# Editing a nanobody against a halobacterial lysyl-tRNA ligase

The target was lysyl-tRNA ligase from Halobacteria, possibly a single domain of it.

Target sequence: MTDLPDAEFDDDTGRALDELADVVEAGHGGEAIQSEIFETAREHDLDPGDLFTAGYRLFFDTDQGPKLGPFLAELDREFVVRRLRREG

Starting nanobody, numbered sequentially along the chain: QVQLVESGGGLVQPGGSLRLSCAASGFTIGDYVMAWFRQAPGKEREGVSWLIGSTGFRTYVDSVKDRFTISRHNANNTVYLQMNMLKPEDTAIYYCAAFDPSGDPGRRSAKVYWGQGTQVTVSS

The two are predicted to dock like this:
């Protein structure tokens, strides 16, 4: 048994993840979450690939993964929000 | 006393098929996100396929889509990975993993359980 590792992110990525958490908490569907990842990255001057990688690290402990928006929409919302906010 | 035990790996020719099994004990697979990961020599471990136990939702990385199928038998608490049209680049140690998505009351952090892995070698 292993805890999912804490991932450290720079301030810009951390703020983007927090903003994405707000989108998920509001109850948006998987395609909306997917689109928001791109928009949030742009708003924070991040490469969208970096935000996807951050998500894969948080949920799968890997650099690659499935289409993230639709996948997150199938998981328990509270878990997703807590994970995105790095609250365990 | 959570255990994940992989089996079904082996040596197979390109174009061949293998079926991996992951027998789980100490928890109910219907409550977890079950997954297969793989690690090729000299590479980082990568995800291959995921199955959300509560909904049955399944997904795959693009490189195995249409060739690999994740499935389960709840009565046996077992998850499977059917691998068809195998290629040399599929050669890796394959790991079963279980991710607890529930945020169960009283837990402090997300947990992941790993099996010990089963070797798949695709070679002429």
């Amino acid at each position: 048994m292993t805890d999912l590792p804490d991932a450290e992110f720079d301030d810009d990525t951390g703020r983007a993840l927090d903003e994405l958490a707000d989108v998920v908490e509001a109850g948006h569907g998987g395609e909306a979450i997917q689109s928001e990842i791109f928009e949030t990255a742009r708003e924070h001057d991040l490469d969208p690939g970096d935000l996807f990688t951050a998500g894969y690290r948080l949920f799968f402990d890997t650099d690659q993964g499935p289409k993230l928006g639709p996948f997150l929409a199938e998981l328990d919302r509270e878990f997703v929000v807590r994970r995105l906010r790095r609250e365990g | 006393q959570v255990q994940l035990v992989e089996s079904g790996g082996g040596l197979v020719q390109p174009g061949g098929s293998l079926r991996l099994s992951c027998a789980a004990s100490g928890f109910t697979i219907g409550d977890y996100v079950m997954a297969w990961f793989r690690q090729a020599p000299g590479k980082e471990r990568e995800g291959v396929s995921w199955l959300i136990g509560s909904t049955g939702f399944r997904t795959y990385v693009d490189s195995v889509k249409d060739r690999f199928t994740i499935s389960r038998h709840n009565a046996n608490n077992t998850v499977y990975l059917q691998m068809n049209m195998l290629k040399p680049e599929d050669t890796a140690i394959y790991y079963c993993a279980a991710f607890d998505p529930s945020g169960d009351p009283g837990r402090r952090s997300a947990k992941v359980y790993w099996g010990q892995g089963t070797q798949v070698t695709v070679s002429s």

Every structure and effect reported here came from computational prediction, not measurement.

## Trial 1: p.Phe57Tyr + p.Lys111Ala

The variant p.Phe57Tyr + p.Lys111Ala gave a predicted affinity gain. In CDR2, Tyr57 lay against target Phe71 and Glu74, as Phe57 had. In CDR3, Ala111 still touched target Met1 but gave up the lysine's salt bridge to target Asp3, so that charge pair appeared dispensable. Neither edit could be credited alone, and both entered the working design.

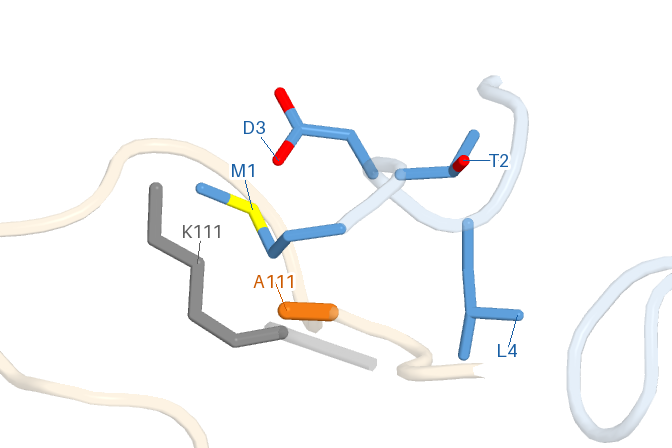
Binder p.Lys111Ala near target Met1, Thr2, Asp3 and Leu4, with the old side chain gray, the new one orange and target residues blue. Throughout, dashed lines are the polar contacts of just the one model drawn; the discussion ignores those that don't recur across predictions.

## Trial 2: p.Trp50Tyr + p.Arg108Asp

Together, p.Trp50Tyr + p.Arg108Asp likely disfavored complex formation. Trp50 of CDR2 had rested on target Phe60, Gly65, Pro66 and Phe71, while Arg108 of CDR3 only grazed target Glu87 and Gly88. The variant could not be placed reliably, leaving its contacts unknown. Shrinking the well-packed ring seemed the likelier cause, although the edits were not separated. Both were dropped.

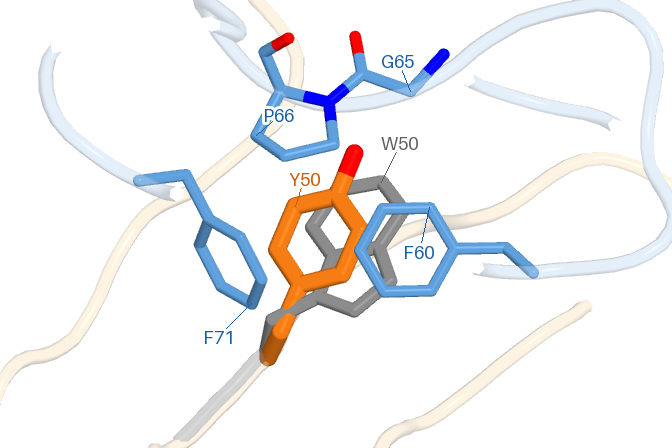
Binder p.Trp50Tyr, overlaid on the earlier design's pose, with target Phe60, Gly65, Pro66 and Phe71.

## Trial 3: p.Trp50Phe

With p.Trp50Phe on the binder, predicted binding fell below that of the working design. Again the model found no dependable arrangement. Both single-ring replacements had now fared poorly, suggesting that the broad indole was needed to span the target's Phe60, Pro66 and Phe71. Trp50 stayed.

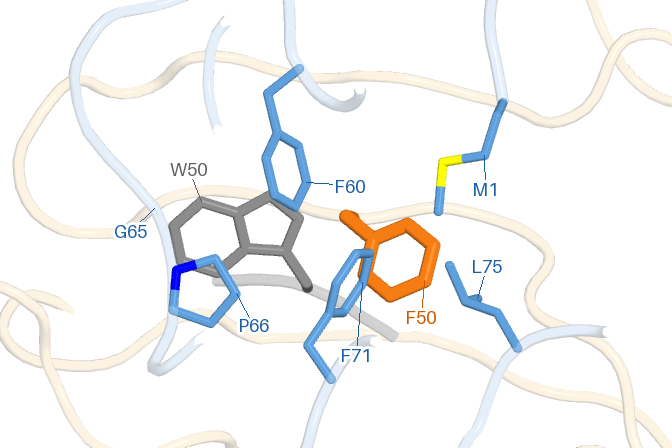
Binder p.Trp50Phe with target Phe60, Gly65, Pro66, Phe71 and Leu75.

## Trial 4: p.Thr55Arg + p.Arg107Trp

The variant p.Thr55Arg + p.Arg107Trp showed a large predicted affinity loss. Thr55 of CDR2 had only brushed target Glu74, and Arg107 of CDR3 had formed a salt bridge with target Asp3. Tryptophan could not supply that charge, and either bulky newcomer might have crowded the interface, but the pose was too uncertain to tell. Neither was kept.

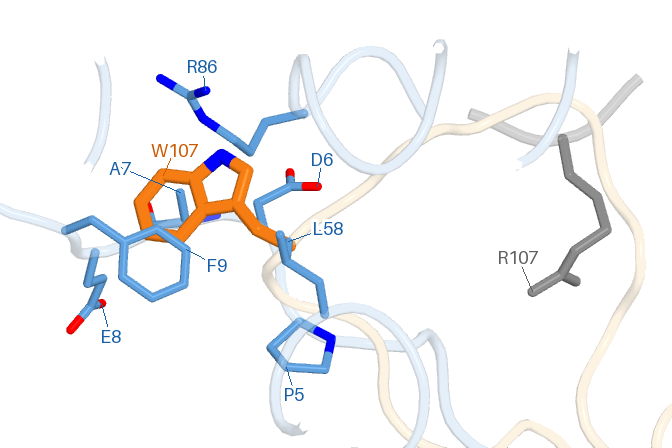
Binder p.Arg107Trp, overlaid on the earlier design's pose, with target Pro5 through Phe9, Leu58 and Arg86.

## Trial 5: p.Gly103Phe + p.Asp104Arg

The pair p.Gly103Phe + p.Asp104Arg likely favored complex formation. Gly103 of CDR3 had scarcely reached target Arg82, whereas Phe103 settled against target Phe79, Arg82 and Gly88. Position 104 made no stable contact with either side chain. Elsewhere, binder Thr55 gained a hydrogen bond to target Glu74, and binder Arg107 lost its salt bridge.

A ring covering an aromatic and arginine patch offered a plausible explanation, but the charge reversal might also have helped on this acidic target. Both edits were carried forward.

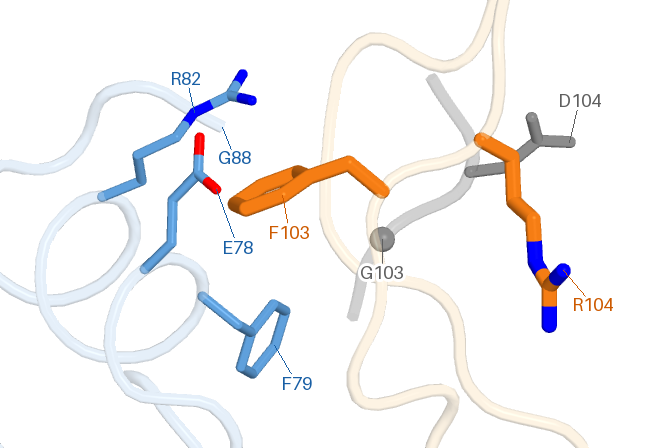
Binder p.Gly103Phe + p.Asp104Arg with target Glu78, Phe79, Arg82 and Gly88.

## Trial 6: p.Thr55Ala + p.Ser109Ala

With p.Thr55Ala + p.Ser109Ala, modelled binding was down against the working design. Each edit removed a hydroxyl and its hydrogen bond: binder Thr55 had bonded to target Glu74, and Ser109 of CDR3 to the backbone of target Leu4. Those losses probably outweighed a new salt bridge between binder Arg108 and target Asp6, though their separate costs were unknown. Both edits were discarded.

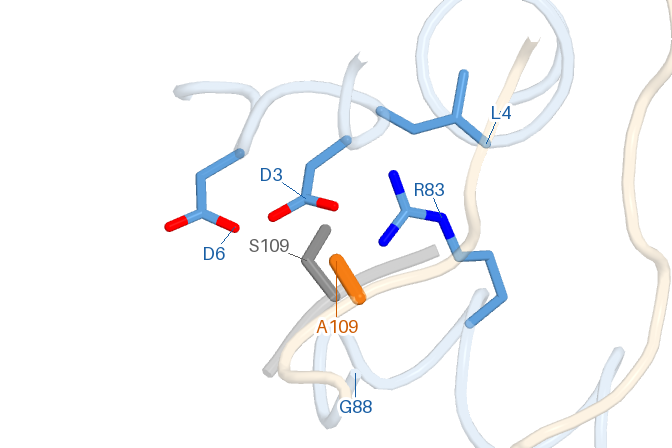
Binder p.Ser109Ala with target Asp3, Leu4, Asp6, Arg83 and Gly88.

## Trial 7: p.Pro101Leu

The variant p.Pro101Leu brought a predicted affinity gain. Pro101 of CDR3 had touched only target Phe79, while leucine reached target Leu75 as well. Binder Val33 also came against target Phe71, and binder Val112 against target Thr2. The longer aliphatic side chain presumably filled this hydrophobic area more fully, and it joined the working design.

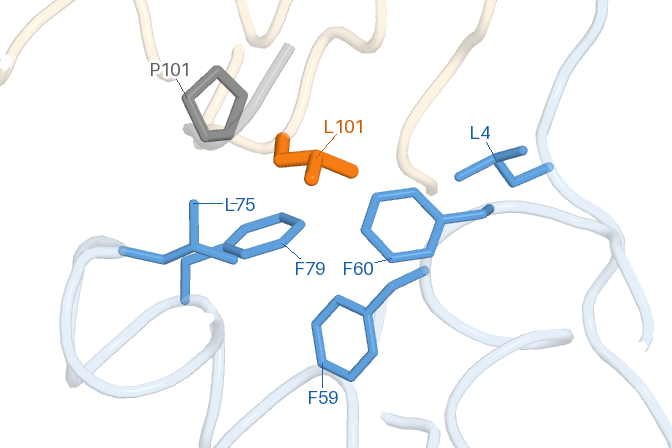
Binder p.Pro101Leu with target Leu4, Phe59, Phe60, Leu75 and Phe79.

## Trial 8: p.Ala111Ile

The edit p.Ala111Ile likely left complex formation about unchanged. Binder Ile111, like the alanine, touched only target Met1, so the extra bulk apparently found little more to cover. Contacts shifted elsewhere, including a new salt bridge from binder Arg108 to target Asp3, without net benefit. Ala111 was retained.

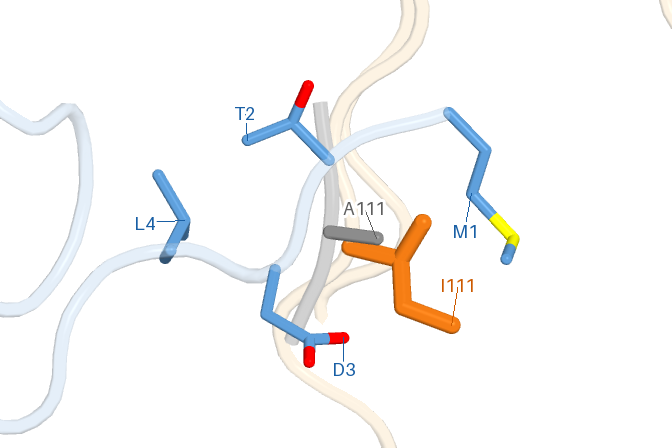
Binder p.Ala111Ile with target Met1, Thr2, Asp3 and Leu4.

## Trial 9: p.Val112Thr

With p.Val112Thr on the binder, predicted binding dropped relative to the working design. Val112 of CDR3 had paired backbone to backbone with target Thr2 and packed against Thr2 and Leu4 on that strand. Threonine kept the pairing and added a hydrogen bond to the Thr2 backbone, but lost the packing on that residue. A polar group seemed a poor exchange for a methyl here, and valine stayed.

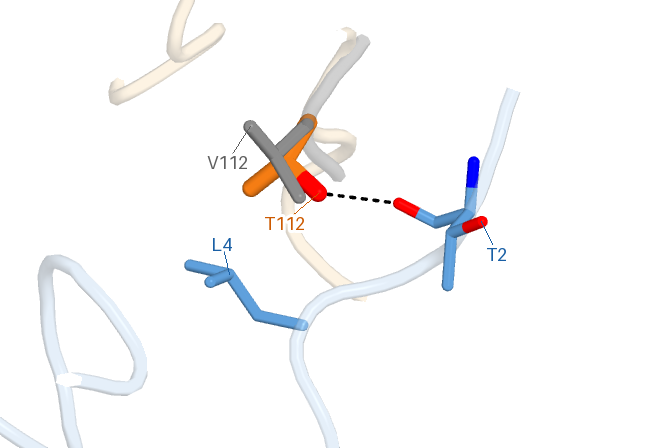
Binder p.Val112Thr with target Thr2 and Leu4.

## Trial 10: p.Ser109Tyr + p.Val112Thr

The variant p.Ser109Tyr + p.Val112Thr registered a predicted affinity loss. Binder Tyr109 leaned on target Asp3, which the serine now barely reached. Binder Thr112, however, lost both the backbone pairing with target Thr2 and the packing on target Leu4. Because threonine alone had already been unfavorable, the tyrosine's own effect remained unclear. Neither edit was adopted.

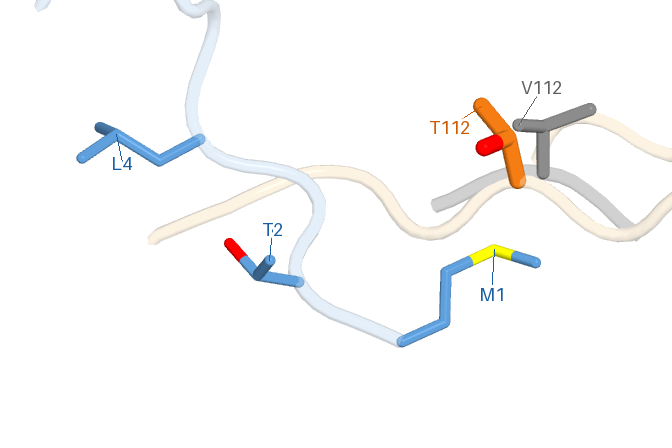
Binder p.Val112Thr with target Met1, Thr2 and Leu4.

## Trial 11: p.Phe99Val

The edit p.Phe99Val likely disfavored complex formation strongly. Phe99 of CDR3 had sat against target Leu4 and Phe60, while valine only skimmed target Phe59 and Phe60. Binder Val112 also lost its packing on target Thr2. The short side chain probably left a gap between the target's strand and helix, so Phe99 remained.

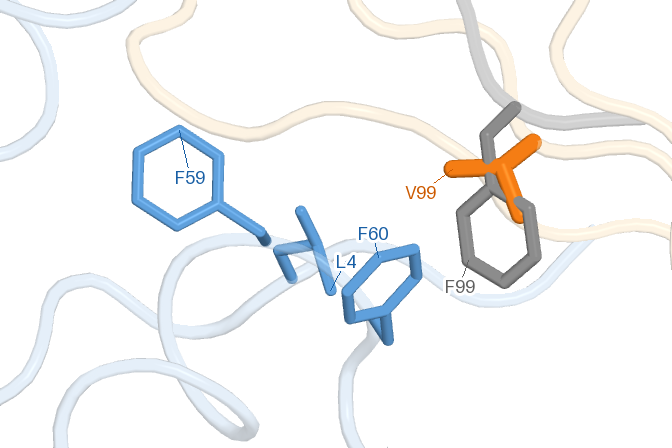
Binder p.Phe99Val with target Leu4, Phe59 and Phe60.

## Trial 12: p.Tyr57His

With p.Tyr57His on the binder, computed binding fell far below the working design's. Histidine touched the same target residues as tyrosine, Phe71 and Glu74, so the contacts did not explain the drop. A smaller, more polar ring might have covered this helix less well. Tyr57 was kept.

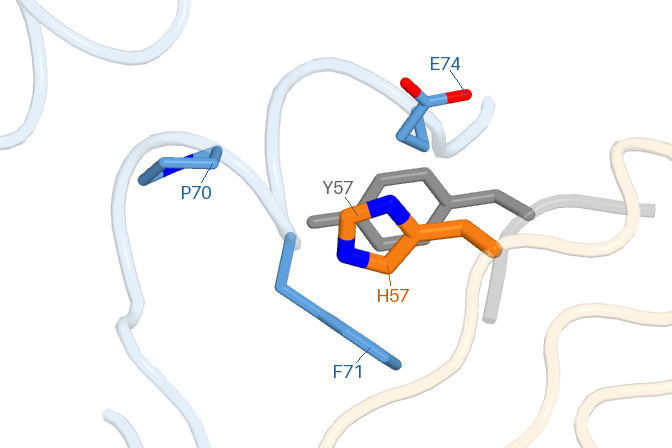
Binder p.Tyr57His with target Pro70, Phe71 and Glu74.

## Trial 13: p.Tyr57Asn

The variant p.Tyr57Asn suffered a large predicted affinity loss. Binder Asn57 formed a hydrogen bond with target Glu74 but no longer reached target Phe71. Its CDR2 neighbors loosened too, Ile52 from target Leu75 and Thr59 from target Phe71. The polar bond apparently could not replace the ring's packing, and the edit was set aside.

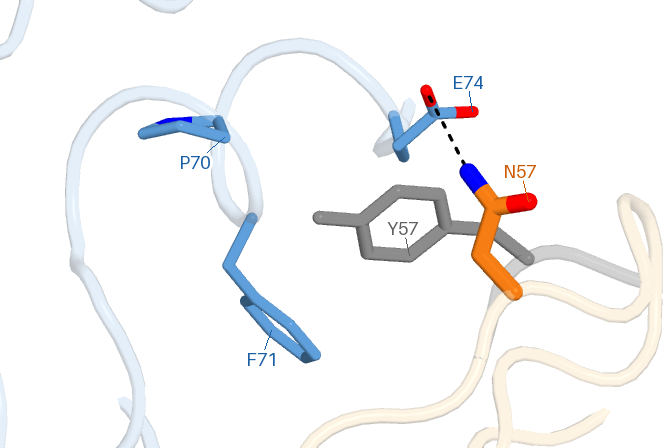
Binder p.Tyr57Asn with target Pro70, Phe71 and Glu74.

## Trial 14: p.Tyr113Leu

The edit p.Tyr113Leu likely favored complex formation by a wide margin. Leu113 of CDR3 contacted target Met1, as tyrosine had, but its surroundings changed. Binder Tyr32 and Asp100 closed on that methionine and binder Leu101 reached target Phe59, while binder Thr59, Ala110 and Ala111 gave up some packing. The smaller side chain may have let the target's N-terminus nestle between CDR1 and CDR3. Leu113 went into the working design.

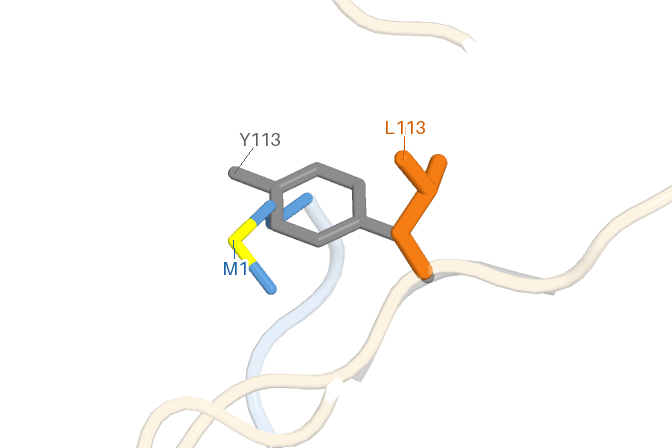
Binder p.Tyr113Leu with target Met1.

## Trial 15: p.Arg108Glu + p.Val112Lys

With p.Arg108Glu + p.Val112Lys, expected binding was lower than for the working design. Binder position 108 stayed peripheral. Binder Lys112 preserved the backbone pairing with target Thr2 and the contact with target Leu4, and added a salt bridge to target Asp61. A charge beside that leucine, or another acid near an acidic target, might have offset the bridge. Both edits were left behind.

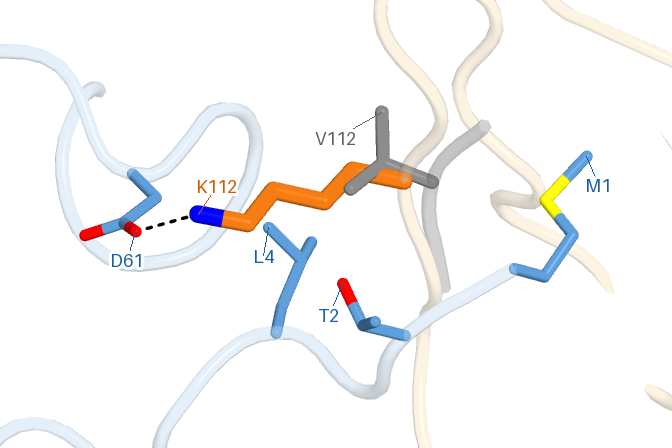
Binder p.Val112Lys with target Met1, Thr2, Leu4 and Asp61.

## Trial 16: p.Tyr57His + p.Leu113Ile

The variant p.Tyr57His + p.Leu113Ile produced a large predicted affinity loss. Binder Tyr57 by now covered target Pro70, Phe71 and Glu74, of which histidine retained only Glu74. Binder Ile113 still met target Met1, though binder Asp100 no longer did. Given its earlier result, histidine could have accounted for the drop, leaving isoleucine's effect unresolved. Neither was taken up.

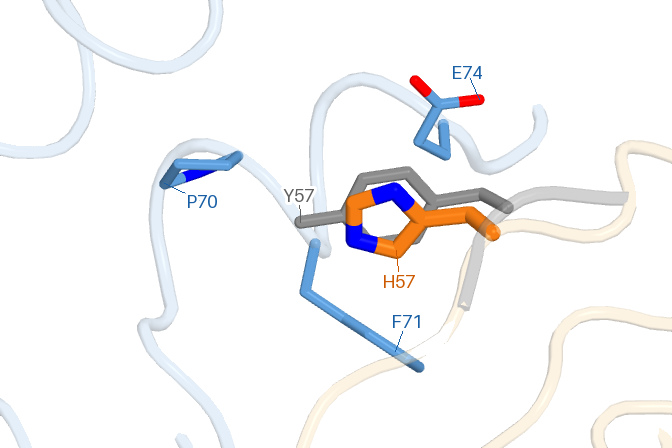
Binder p.Tyr57His with target Pro70, Phe71 and Glu74.

## Trial 17: p.Tyr57Arg + p.Ser102Leu

Together, p.Tyr57Arg + p.Ser102Leu likely disfavored complex formation sharply. Binder Arg57 formed a salt bridge with target Glu74 and kept target Phe71, but lost target Pro70. In CDR3, Ser102 had hardly touched target Phe79, and Leu102 lay against target Asp76, an awkward partner for a nonpolar group. Either edit could have contributed, although every replacement of Tyr57 had accompanied a large predicted loss. Both were dropped.

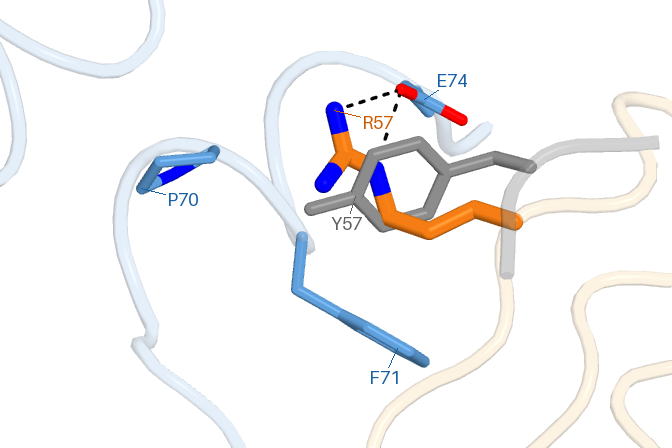
Binder p.Tyr57Arg with target Pro70, Phe71 and Glu74.

## Final design

The best design came from trial 14 and carried p.Phe57Tyr + p.Pro101Leu + p.Gly103Phe + p.Asp104Arg + p.Lys111Ala + p.Tyr113Leu. Its interface was modelled confidently, and its predicted binding was far better than the starting nanobody's.

Final sequence: QVQLVESGGGLVQPGGSLRLSCAASGFTIGDYVMAWFRQAPGKEREGVSWLIGSTGYRTYVDSVKDRFTISRHNANNTVYLQMNMLKPEDTAIYYCAAFDLSFRPGRRSAAVLWGQGTQVTVSS

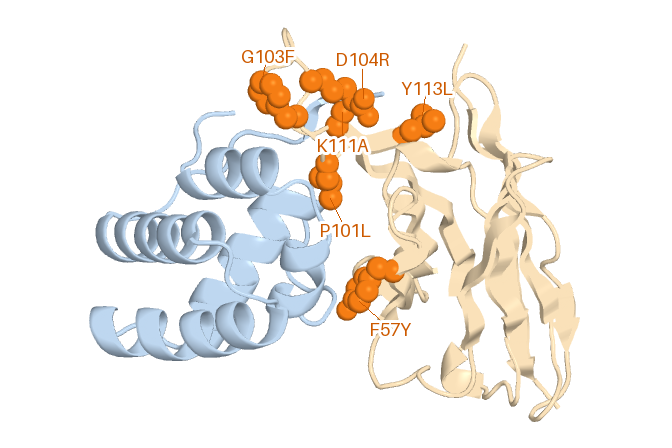
The whole final complex, with the target pale blue, the binder pale orange and side chains that differ from the start as orange spheres.

## What this target wants from a binder

The predictions favored large aromatics over the target's hydrophobic core patch: binder Trp50 across target Phe60, Pro66 and Phe71, binder Tyr57 on target Pro70, Phe71 and Glu74, and binder Phe99 on target Phe60. Beside them, binder Leu101 suited target Phe59, Leu75 and Phe79. Binder Phe103, against target Glu78, Phe79 and Arg82, was favored too, though tested only alongside Arg104.

At the target's N-terminus, the preferred models paired the backbones of binder Ala110 and Val112 with target Leu4 and Thr2. They favored nonpolar valine at binder position 112 and leucine over tyrosine at 113, while extra bulk at 111 added nothing. The hydroxyls of binder Thr55 and Ser109 appeared worth keeping, at least as a pair.

The predictions argued against shrinking binder Trp50 or Phe99, replacing Tyr57 with histidine, asparagine or arginine, and putting polar or charged groups at 112. New hydrogen bonds or salt bridges at positions 57 and 112 never came with a predicted gain, so close nonpolar packing looked the better investment despite the target's many acidic residues.